User: The target is a Cu-Zn superoxide dismutase from Bacillota: MYGCQPYEYPYEHDLRAVSSQHGWRKGQSFAEIQGGPLAPNLHGYVVFTDVPYGTEVFVEVSGLPAFQPATGNQPQIGPFGFHLHEHGVCTVGNPEDPFTAAGSHWNPTQQPHGNHVGDFPVLFSNDGYARMTFFTNKISAADVVGRSLIIHQSPDDFHSQPAGNSGKRLACGLIYAG

The starting design is a 72-residue minibinder: MKRLKKDPESKKIIDEIYNLTFLAPKISDESLAQIYAAFNKLFNKYKDDEEGYDIVNDYYREAQKKIVEDRQ

Co-folded model of the target and the binder:
């Protein structure tokens, strides 16, 4: 299945009455991912949906760079590191090192990289397209509102501090409430 | 997974991932690079096969849990 199945959106009036009594509204949050200067065609979105015992994360993007092995002059491109960053600020800043205003990986539990709550699985490009759904019990949809998501140029090794050697930031998205 | 193993090329790649991820006592930096390269081949092989792609994605989710657990 390609994404969160939207629940039937109630009428604005009916939704308020029903949701307060039966809790029909799921906890959800959203981000629109947009590429910076290093990957200007990258775009997509992420949906966080609270489910029993945790949160389901759906990501769908297009415009990822093609996989390239490392060379003497260039780092490996793909599969792509994918992380929560502490600040919901997606300004490009320096076009050669974009999105530094988003800050470091979001780390409310003061853990080393590999154990940050937003150290997500890497994305694999299929002609620029990636789609992934995964479960986490480390965050809720509400917890991540106001943070950012960053897609990195290189794969996360889940060990190197502080960011898994994931390289420069290709794309950013502010996370907002549903 | 039974479906993908009927293809000899896919079976070889799936078995390589299994040995590096689930049977190895520890996942080294070199092994992780090999695991990622192997998944890249599988995802590309099944990119136009929705059922196959979803099976690869399910396998990747299992492998990812082991990678994170083992490299902490």
């Amino acid at each position: 299945m390609y994404g969160c199945q939207p629940y039937e959106y109630p009428y604005e009036h009916d939704l308020r009455a029903v949701s307060s009594q039966h809790g029909w509204r799921k906890g959800q949050s959203f981000a629109e991912i947009q590429g910076g200067p290093l990957a200007p065609n990258l775009h997509g979105y992420v949906v966080f949906t609270d489910v029993p015992y945790g949160t389901e994360v759906f990501v769908e993007v297009s415009g990822l760079p093609a996989f390239q092995p490392a060379t003497g002059n260039q780092p490996q491109i793909g599969p792509f590191g994918f992380h929560l960053h502490e600040h919901g600020v997606c300004t490009v800043g320096n076009p050669e090192d974009p999105f530094t205003a988003a800050g470091s990986h979001w780390n409310p539990t003061q853990q080393p990289h590999g154990n940050h709550v937003g150290d997500f699985p890497v994305l694999f490009s299929n002609d620029g397209y990636a789609r992934m759904t995964f479960f986490t019990n480390k965050i809720s949809a509400a917890d991540v509102v106001g943070r950012s998501l960053i897609i990195h140029q290189s794969p996360d090794d889940f060990h190197s501090q502080p960011a898994g050697n994931s390289g420069k930031r290709l794309a950013c998205g502010l996370i907002y409430a549903g | 997974m039974k479906r993908l193993k009927k293809d000899p090329e896919s079976k070889k790649i799936i078995d390589e991932i299994y040995n590096l991820t689930f049977l190895a006592p520890k996942i080294s930096d070199e092994s992780l690079a090999q695991i990622y390269a192997a998944f890249n081949k599988l995802f590309n092989k099944y990119k136009d096969d929705e059922e196959g792609y979803d099976i690869v994605n399910d396998y990747y989710r299992e492998a990812q849990k082991k990678i994170v657990e083992d490299r902490q």

Where does it sit?

Advisor: Its third and fourth helices lie against target loops and a short strand. Binder Tyr36, Phe39, Phe43 and Tyr60 gather around target Phe124, while the fourth helix also covers target Pro121, Phe134 and Phe158. Binder Lys47 and Asp54 form salt bridges with target Asp127 and Arg131, respectively. All structures and binding outcomes here are computed, not measured.

Each variant is compared with the parent sequence, meaning the best design so far.

User: What happens with isoleucine in place of Phe43 and methionine in place of Gln64?

Advisor: Phe43, in the third helix, rests on target Phe124; Gln64, in the fourth, touches target Pro121 and Phe158. Predicted binding is far weaker. No reliable pose emerges, so contacts cannot show which change is responsible.

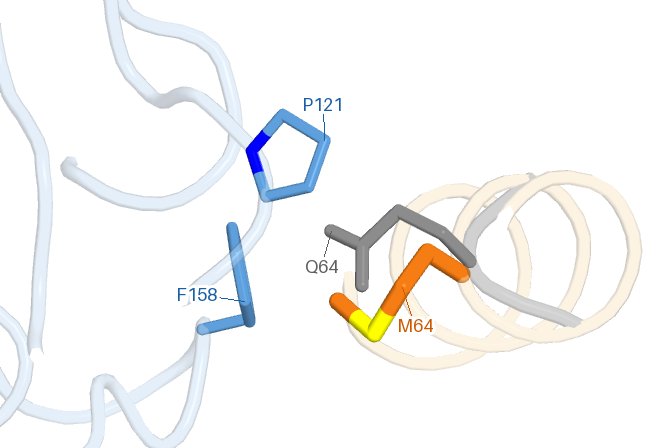
Methionine (orange) in place of Gln64 (gray), overlaid on the parent's pose beside target Pro121 and Phe158 (blue). The close-ups each come from a single predicted structure, whose polar contacts are dashed; the text follows the consensus of the predictions, so the two can differ.

User: And leucine in place of Met1, with histidine in place of Gln64?

Advisor: Binder Met1 has no stable target contact, while Gln64 lies against target Pro121 and Phe158. Predicted affinity rises sharply, and this becomes the parent sequence. Leu1 stays out of contact, and His64 keeps the same partners. Its flat ring may suit their rings better, though neither change is tested alone.

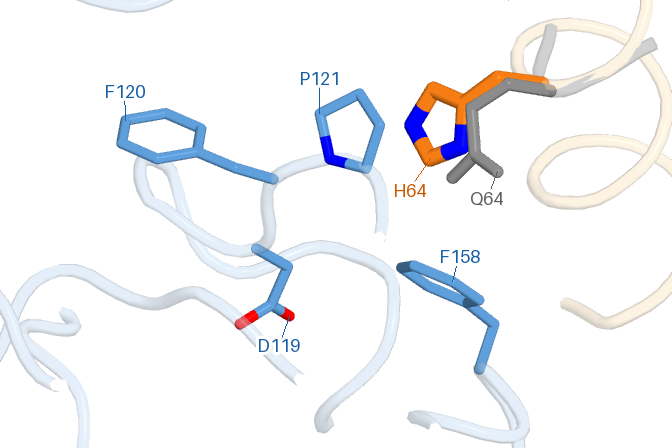
Histidine in place of Gln64, with target Asp119, Phe120, Pro121 and Phe158.

User: What about glutamine in place of Asn40?

Advisor: Asn40, in the third helix, leans on target Phe124. Predicted binding is much stronger, and the change is kept. Gln40 retains that contact and adds hydrogen bonds to target Asn126 and the backbone of Ser125. The backbone of binder Phe43 also bonds to Asn126. The extra methylene probably brings the amide within reach of this loop.

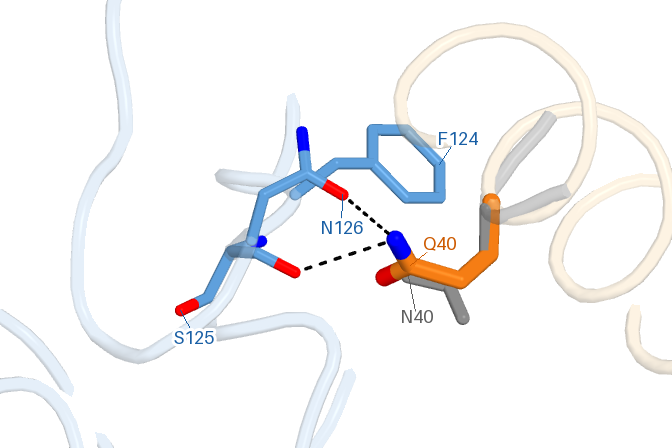
Glutamine in place of Asn40, with target Phe124, Ser125 and Asn126.

User: Alanine in place of Asn57, and phenylalanine in place of Arg61?

Advisor: Both are in the fourth helix, where Asn57 hydrogen-bonds to the backbone of target Thr133 and Arg61 grazes target Phe135. Predicted affinity holds about level, so the parent sequence stays. Ala57 loses its contact, while Phe61 meets target Pro121, Phe134 and Phe135. Added packing may offset lost hydrogen bonding.

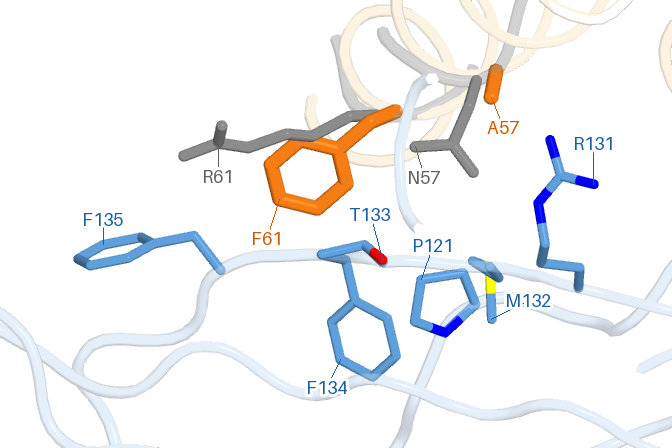
Alanine in place of Asn57 and phenylalanine in place of Arg61, near target Pro121, Thr133 and Phe134.

User: How about tyrosine in place of Asn44 and leucine in place of His64?

Advisor: The backbone of Asn44, in the third helix, bonds to target Asn126, and His64 touches target Pro121 and Phe158. Predicted affinity falls. Those contacts survive, and Tyr44 also rests against Asn126, but binder Lys47 loses its salt bridge and binder Tyr60 leaves target Met132. These losses may explain the drop, and either change could cause them.

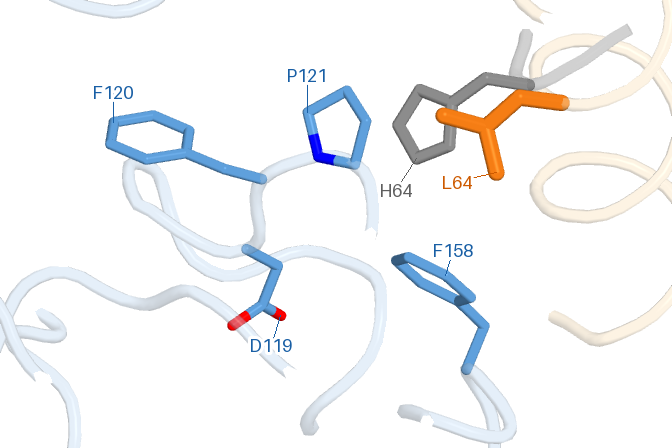
Leucine in place of His64, with target Pro121 and Phe158.

User: Valine in place of Asp29, with tryptophan in place of His64?

Advisor: Asp29, in the third helix, only brushes target His159; His64 sits against target Pro121 and Phe158. This variant's predicted binding is far weaker. Val29 has no lasting contact, and Trp64 additionally reaches target Phe120 and Phe134. The binder shifts, losing the hydrogen bonds that Gln40 and its nearby backbone make to target Asn126. The larger ring may be forcing that shift.

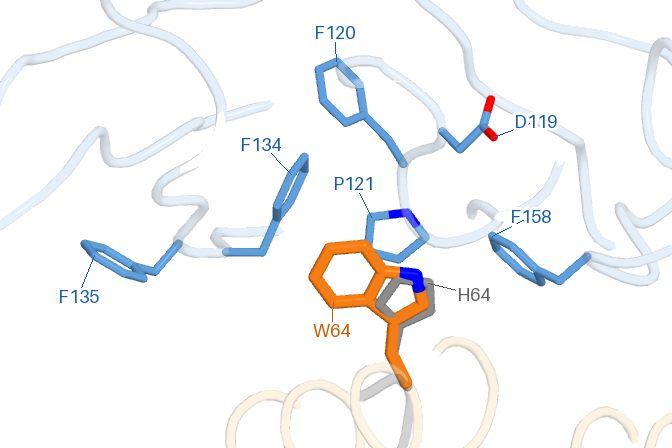
Tryptophan in place of His64, with target Phe120, Pro121, Phe134 and Phe158.

User: What do phenylalanine in place of Tyr60 and leucine in place of Arg61 do?

Advisor: Tyr60 contacts target Pro121, Phe124 and Met132 and hydrogen-bonds to the backbone of Val122; Arg61 skims target Phe135. Predicted binding is about the same, and neither change is kept. Phe60 lacks the hydroxyl for that bond but lies against target Pro121, Val122 and Phe124. Leu61 reaches target Pro121 and Phe134, perhaps compensating.

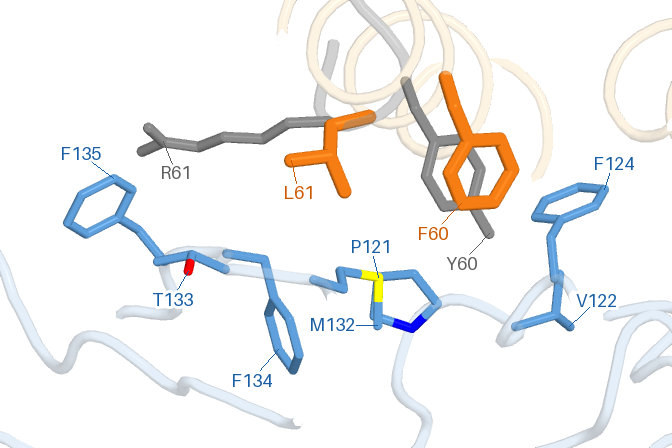
Phenylalanine in place of Tyr60 and leucine in place of Arg61, near target Pro121, Val122, Phe124 and Phe134.

User: And methionine in place of Tyr36, with leucine in place of Phe39?

Advisor: Both third-helix rings touch target Phe124. Tyr36 also meets target Pro79, Val122 and Pro155 and bonds to the backbone of Asp156. Predicted affinity falls steeply. Leu39 still touches Phe124, but Met36 loses Pro155 and the hydrogen bond. That points toward position 36, without isolating it.

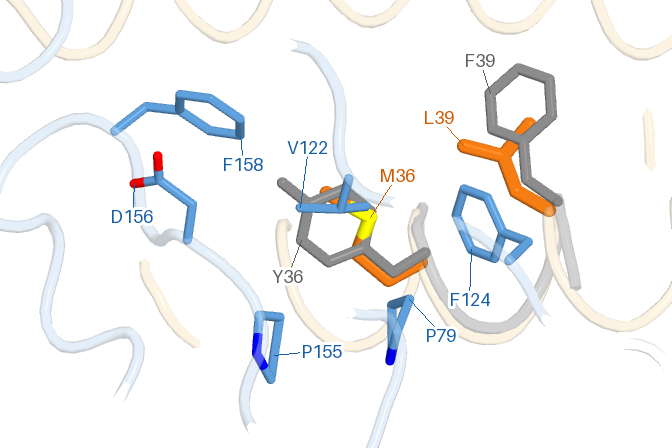
Methionine in place of Tyr36 and leucine in place of Phe39, near target Pro79, Phe124, Pro155 and Asp156.

User: Arginine in place of Asn57?

Advisor: Asn57 bonds to the target strand's backbone at Thr133. With this change alone, predicted binding is much weaker. The pose is too uncertain to assign contacts, but a long, charged side chain may not fit so close to the strand.

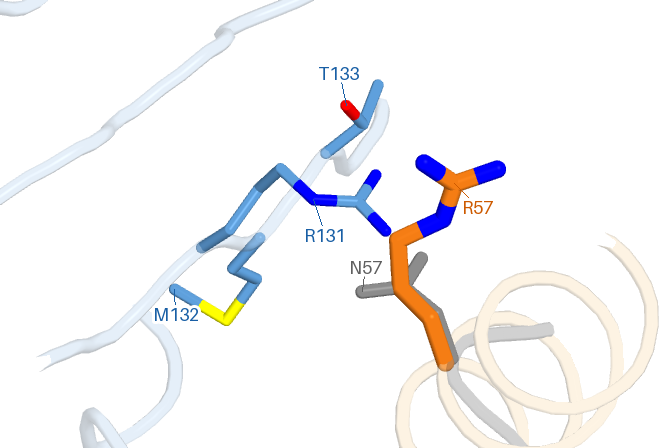
Arginine in place of Asn57, overlaid on the parent's pose beside target Arg131, Met132 and Thr133.

User: What about isoleucine in place of Arg61 and glutamate in place of Lys65?

Advisor: Arg61 hardly reaches target Phe135, and Lys65, a helical turn further on, has no stable partner. Predicted affinity rises, making this the parent sequence. Ile61 nestles against target Gly3, Pro121, Met132 and Phe134, a largely nonpolar patch that plausibly suits it better than arginine. Glu65 touches target Met1 and Tyr2, bonding to the latter's backbone. Either change could contribute.

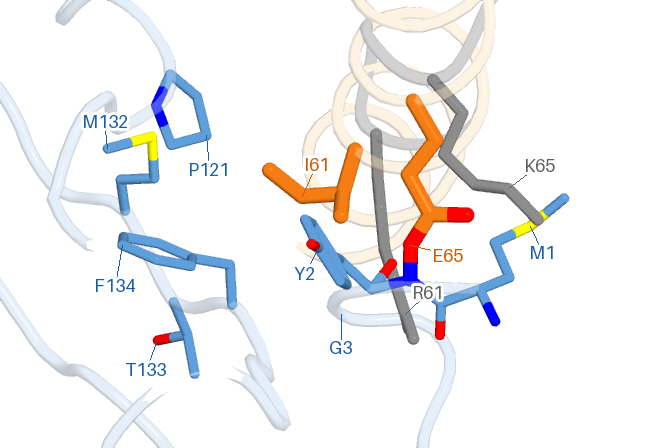
Isoleucine in place of Arg61 and glutamate in place of Lys65, near target Tyr2, Pro121, Met132 and Phe134.

User: Aspartate in place of Glu62?

Advisor: Glu62 is in the fourth helix, without a persistent target contact. Predicted affinity is essentially unchanged, and the parent sequence stays. Asp62 keeps the charge and likewise finds no partner.

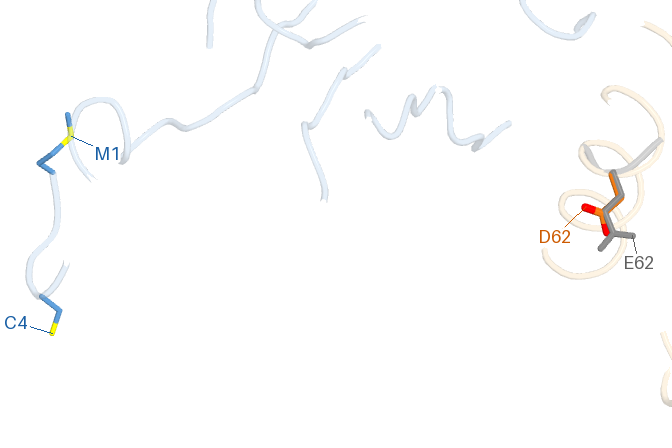
Aspartate in place of Glu62, with target Met1 and Cys4.

User: How do arginine in place of Leu32 and histidine in place of Asn57 fare?

Advisor: Leu32, in the third helix, touches target Asp157, and Asn57 bonds to target Thr133. Predicted binding is weaker. Both contacts persist, and His57 also presses on target Met132. Despite new bonds elsewhere, binder Tyr36 and Gln40 lose their hydrogen bonds to target Asp156 and Asn126, respectively. Either larger residue might disturb how the helices sit.

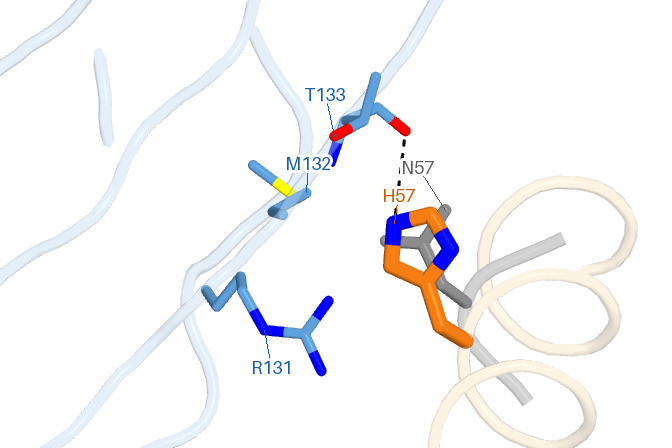
Histidine in place of Asn57, with target Arg131, Met132 and Thr133.

User: Alanine in place of Gly52?

Advisor: Gly52, in the fourth helix, has no regular target contact. Predicted binding stays much the same, so the change is not kept. Ala52 is also clear of the target, and alanine's usual preference for helices brings no evident benefit.

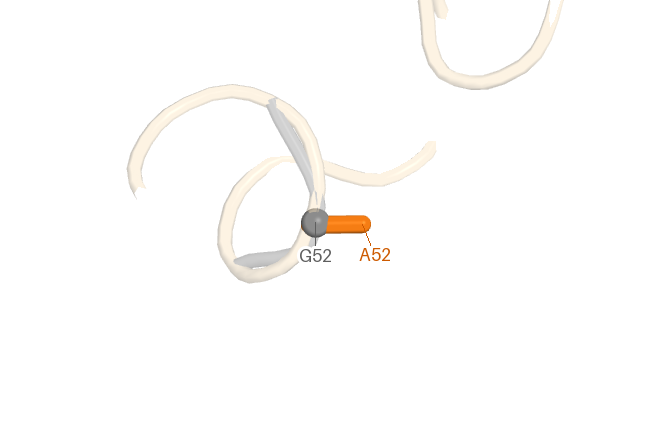
Alanine in place of Gly52, with no target residue close enough to draw.

User: And lysine in place of Arg3, with glutamate in place of Lys45?

Advisor: These lie in the first and third helices, and neither engages the target. Predicted affinity hardly moves, leaving the parent sequence as it is. The replacements also lack target contacts, which probably explains why even a charge reversal is tolerated.

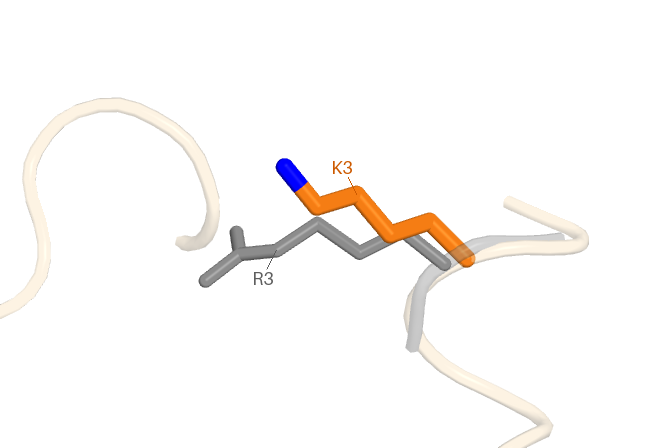
Lysine in place of Arg3, with no target residue near enough to show.

User: What about valine in place of Phe39?

Advisor: Phe39 rests on target Phe124. Predicted binding is comparable, and the parent sequence keeps phenylalanine. Val39 still reaches Phe124, so a ring seems unnecessary here. This adds to the suspicion that losing Tyr36 drove the earlier paired result.

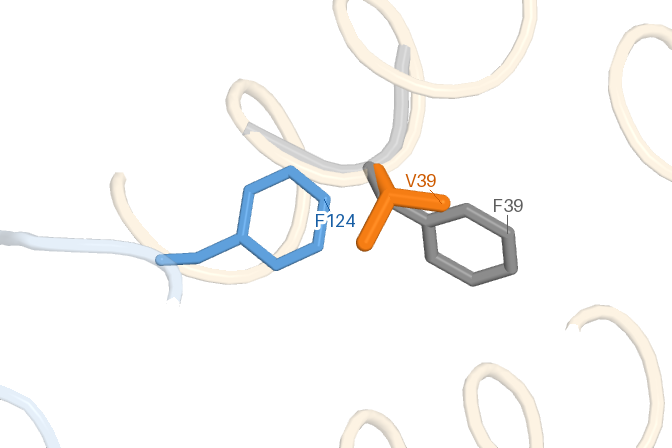
Valine in place of Phe39, beside target Phe124.

User: Lysine in place of Glu65?

Advisor: Glu65 contacts target Met1 and Tyr2. Predicted affinity is about level, and glutamate stays. Lys65 gives up those contacts, so they appear dispensable. Because this restores the starting residue, it indicates that Ile61 supplies most of the gain the two made together.

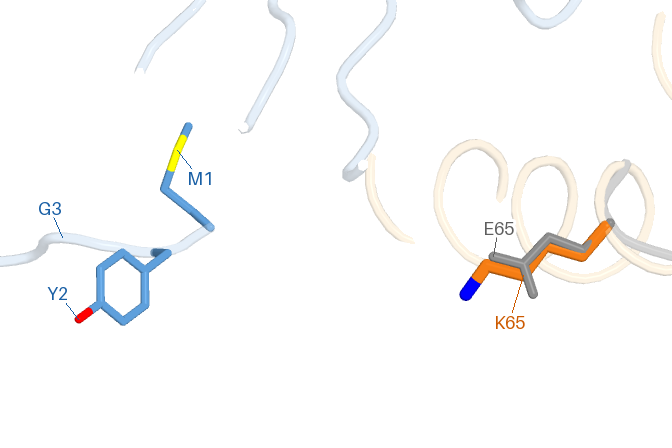
Lysine in place of Glu65, with target Met1, Tyr2 and Gly3.

User: Methionine in place of Ile61, and arginine in place of Gln72?

Advisor: Ile61 touches target Gly3, Pro121, Met132 and Phe134; Gln72, at the binder's end, bonds to the backbone of target Gly114. There is little difference in predicted binding, and neither change is kept. Met61 retains isoleucine's partners except Gly3, so it probably serves the same purpose. Arg72 bonds to target Asn115 but sits near the like charge of target Lys138, effects that may cancel.

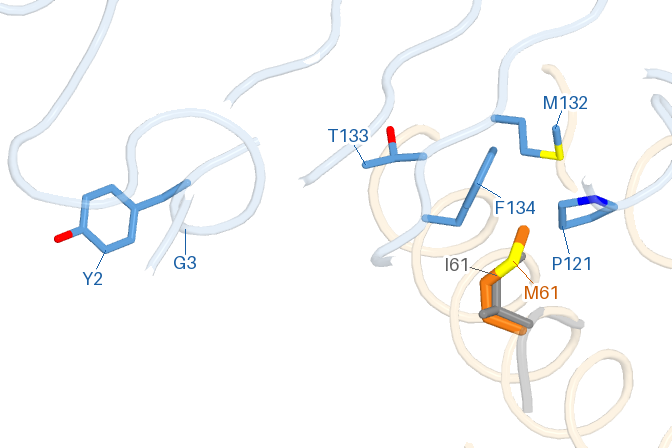
Methionine in place of Ile61, with target Gly3, Pro121, Met132 and Phe134.

User: Which design comes out best overall?

Advisor: The one carrying Leu1, Gln40, Ile61, His64 and Glu65, with a confidently modelled interface and far stronger predicted binding than the start: LKRLKKDPESKKIIDEIYNLTFLAPKISDESLAQIYAAFQKLFNKYKDDEEGYDIVNDYYIEAHEKIVEDRQ

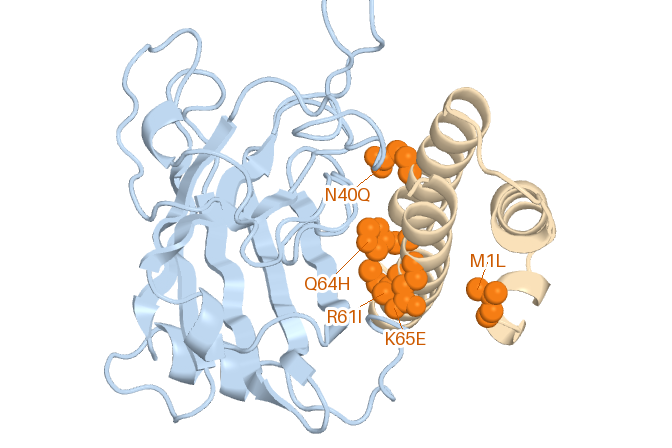
The whole final complex, with the target pale blue, the binder pale orange and side chains that differ from the start as orange spheres.

User: So what does this target want from a binder?

Advisor: The predictions favor nonpolar packing around target Pro121 and Phe124, bordered by hydrogen bonds to the target's loops and strand.

On the binder's third helix, the clearest preference is glutamine at 40, long enough to reach target Ser125 and Asn126. Tyr36 appears worth keeping for its ring and hydroxyl, whereas 39 accepts the smaller valine. Keeping Phe43 is prudent, though its role is never isolated.

On the fourth helix, the predictions favor isoleucine or methionine at 61, against target Met132 and Phe134. Phenylalanine and leucine miss Met132 and bring no net gain in their paired variants. Position 60 carries an aromatic ring throughout, and 57 suits a small residue such as asparagine. At 64, between target Pro121 and Phe158, histidine fares best, although every substitution there comes with another change.

The predictions argue against arginine at 57 and, less certainly, methionine, leucine or tryptophan at 64. Extra bulk is unpromising when it costs existing hydrogen bonds or the Lys47 salt bridge, and changes confined to positions outside the interface offer little.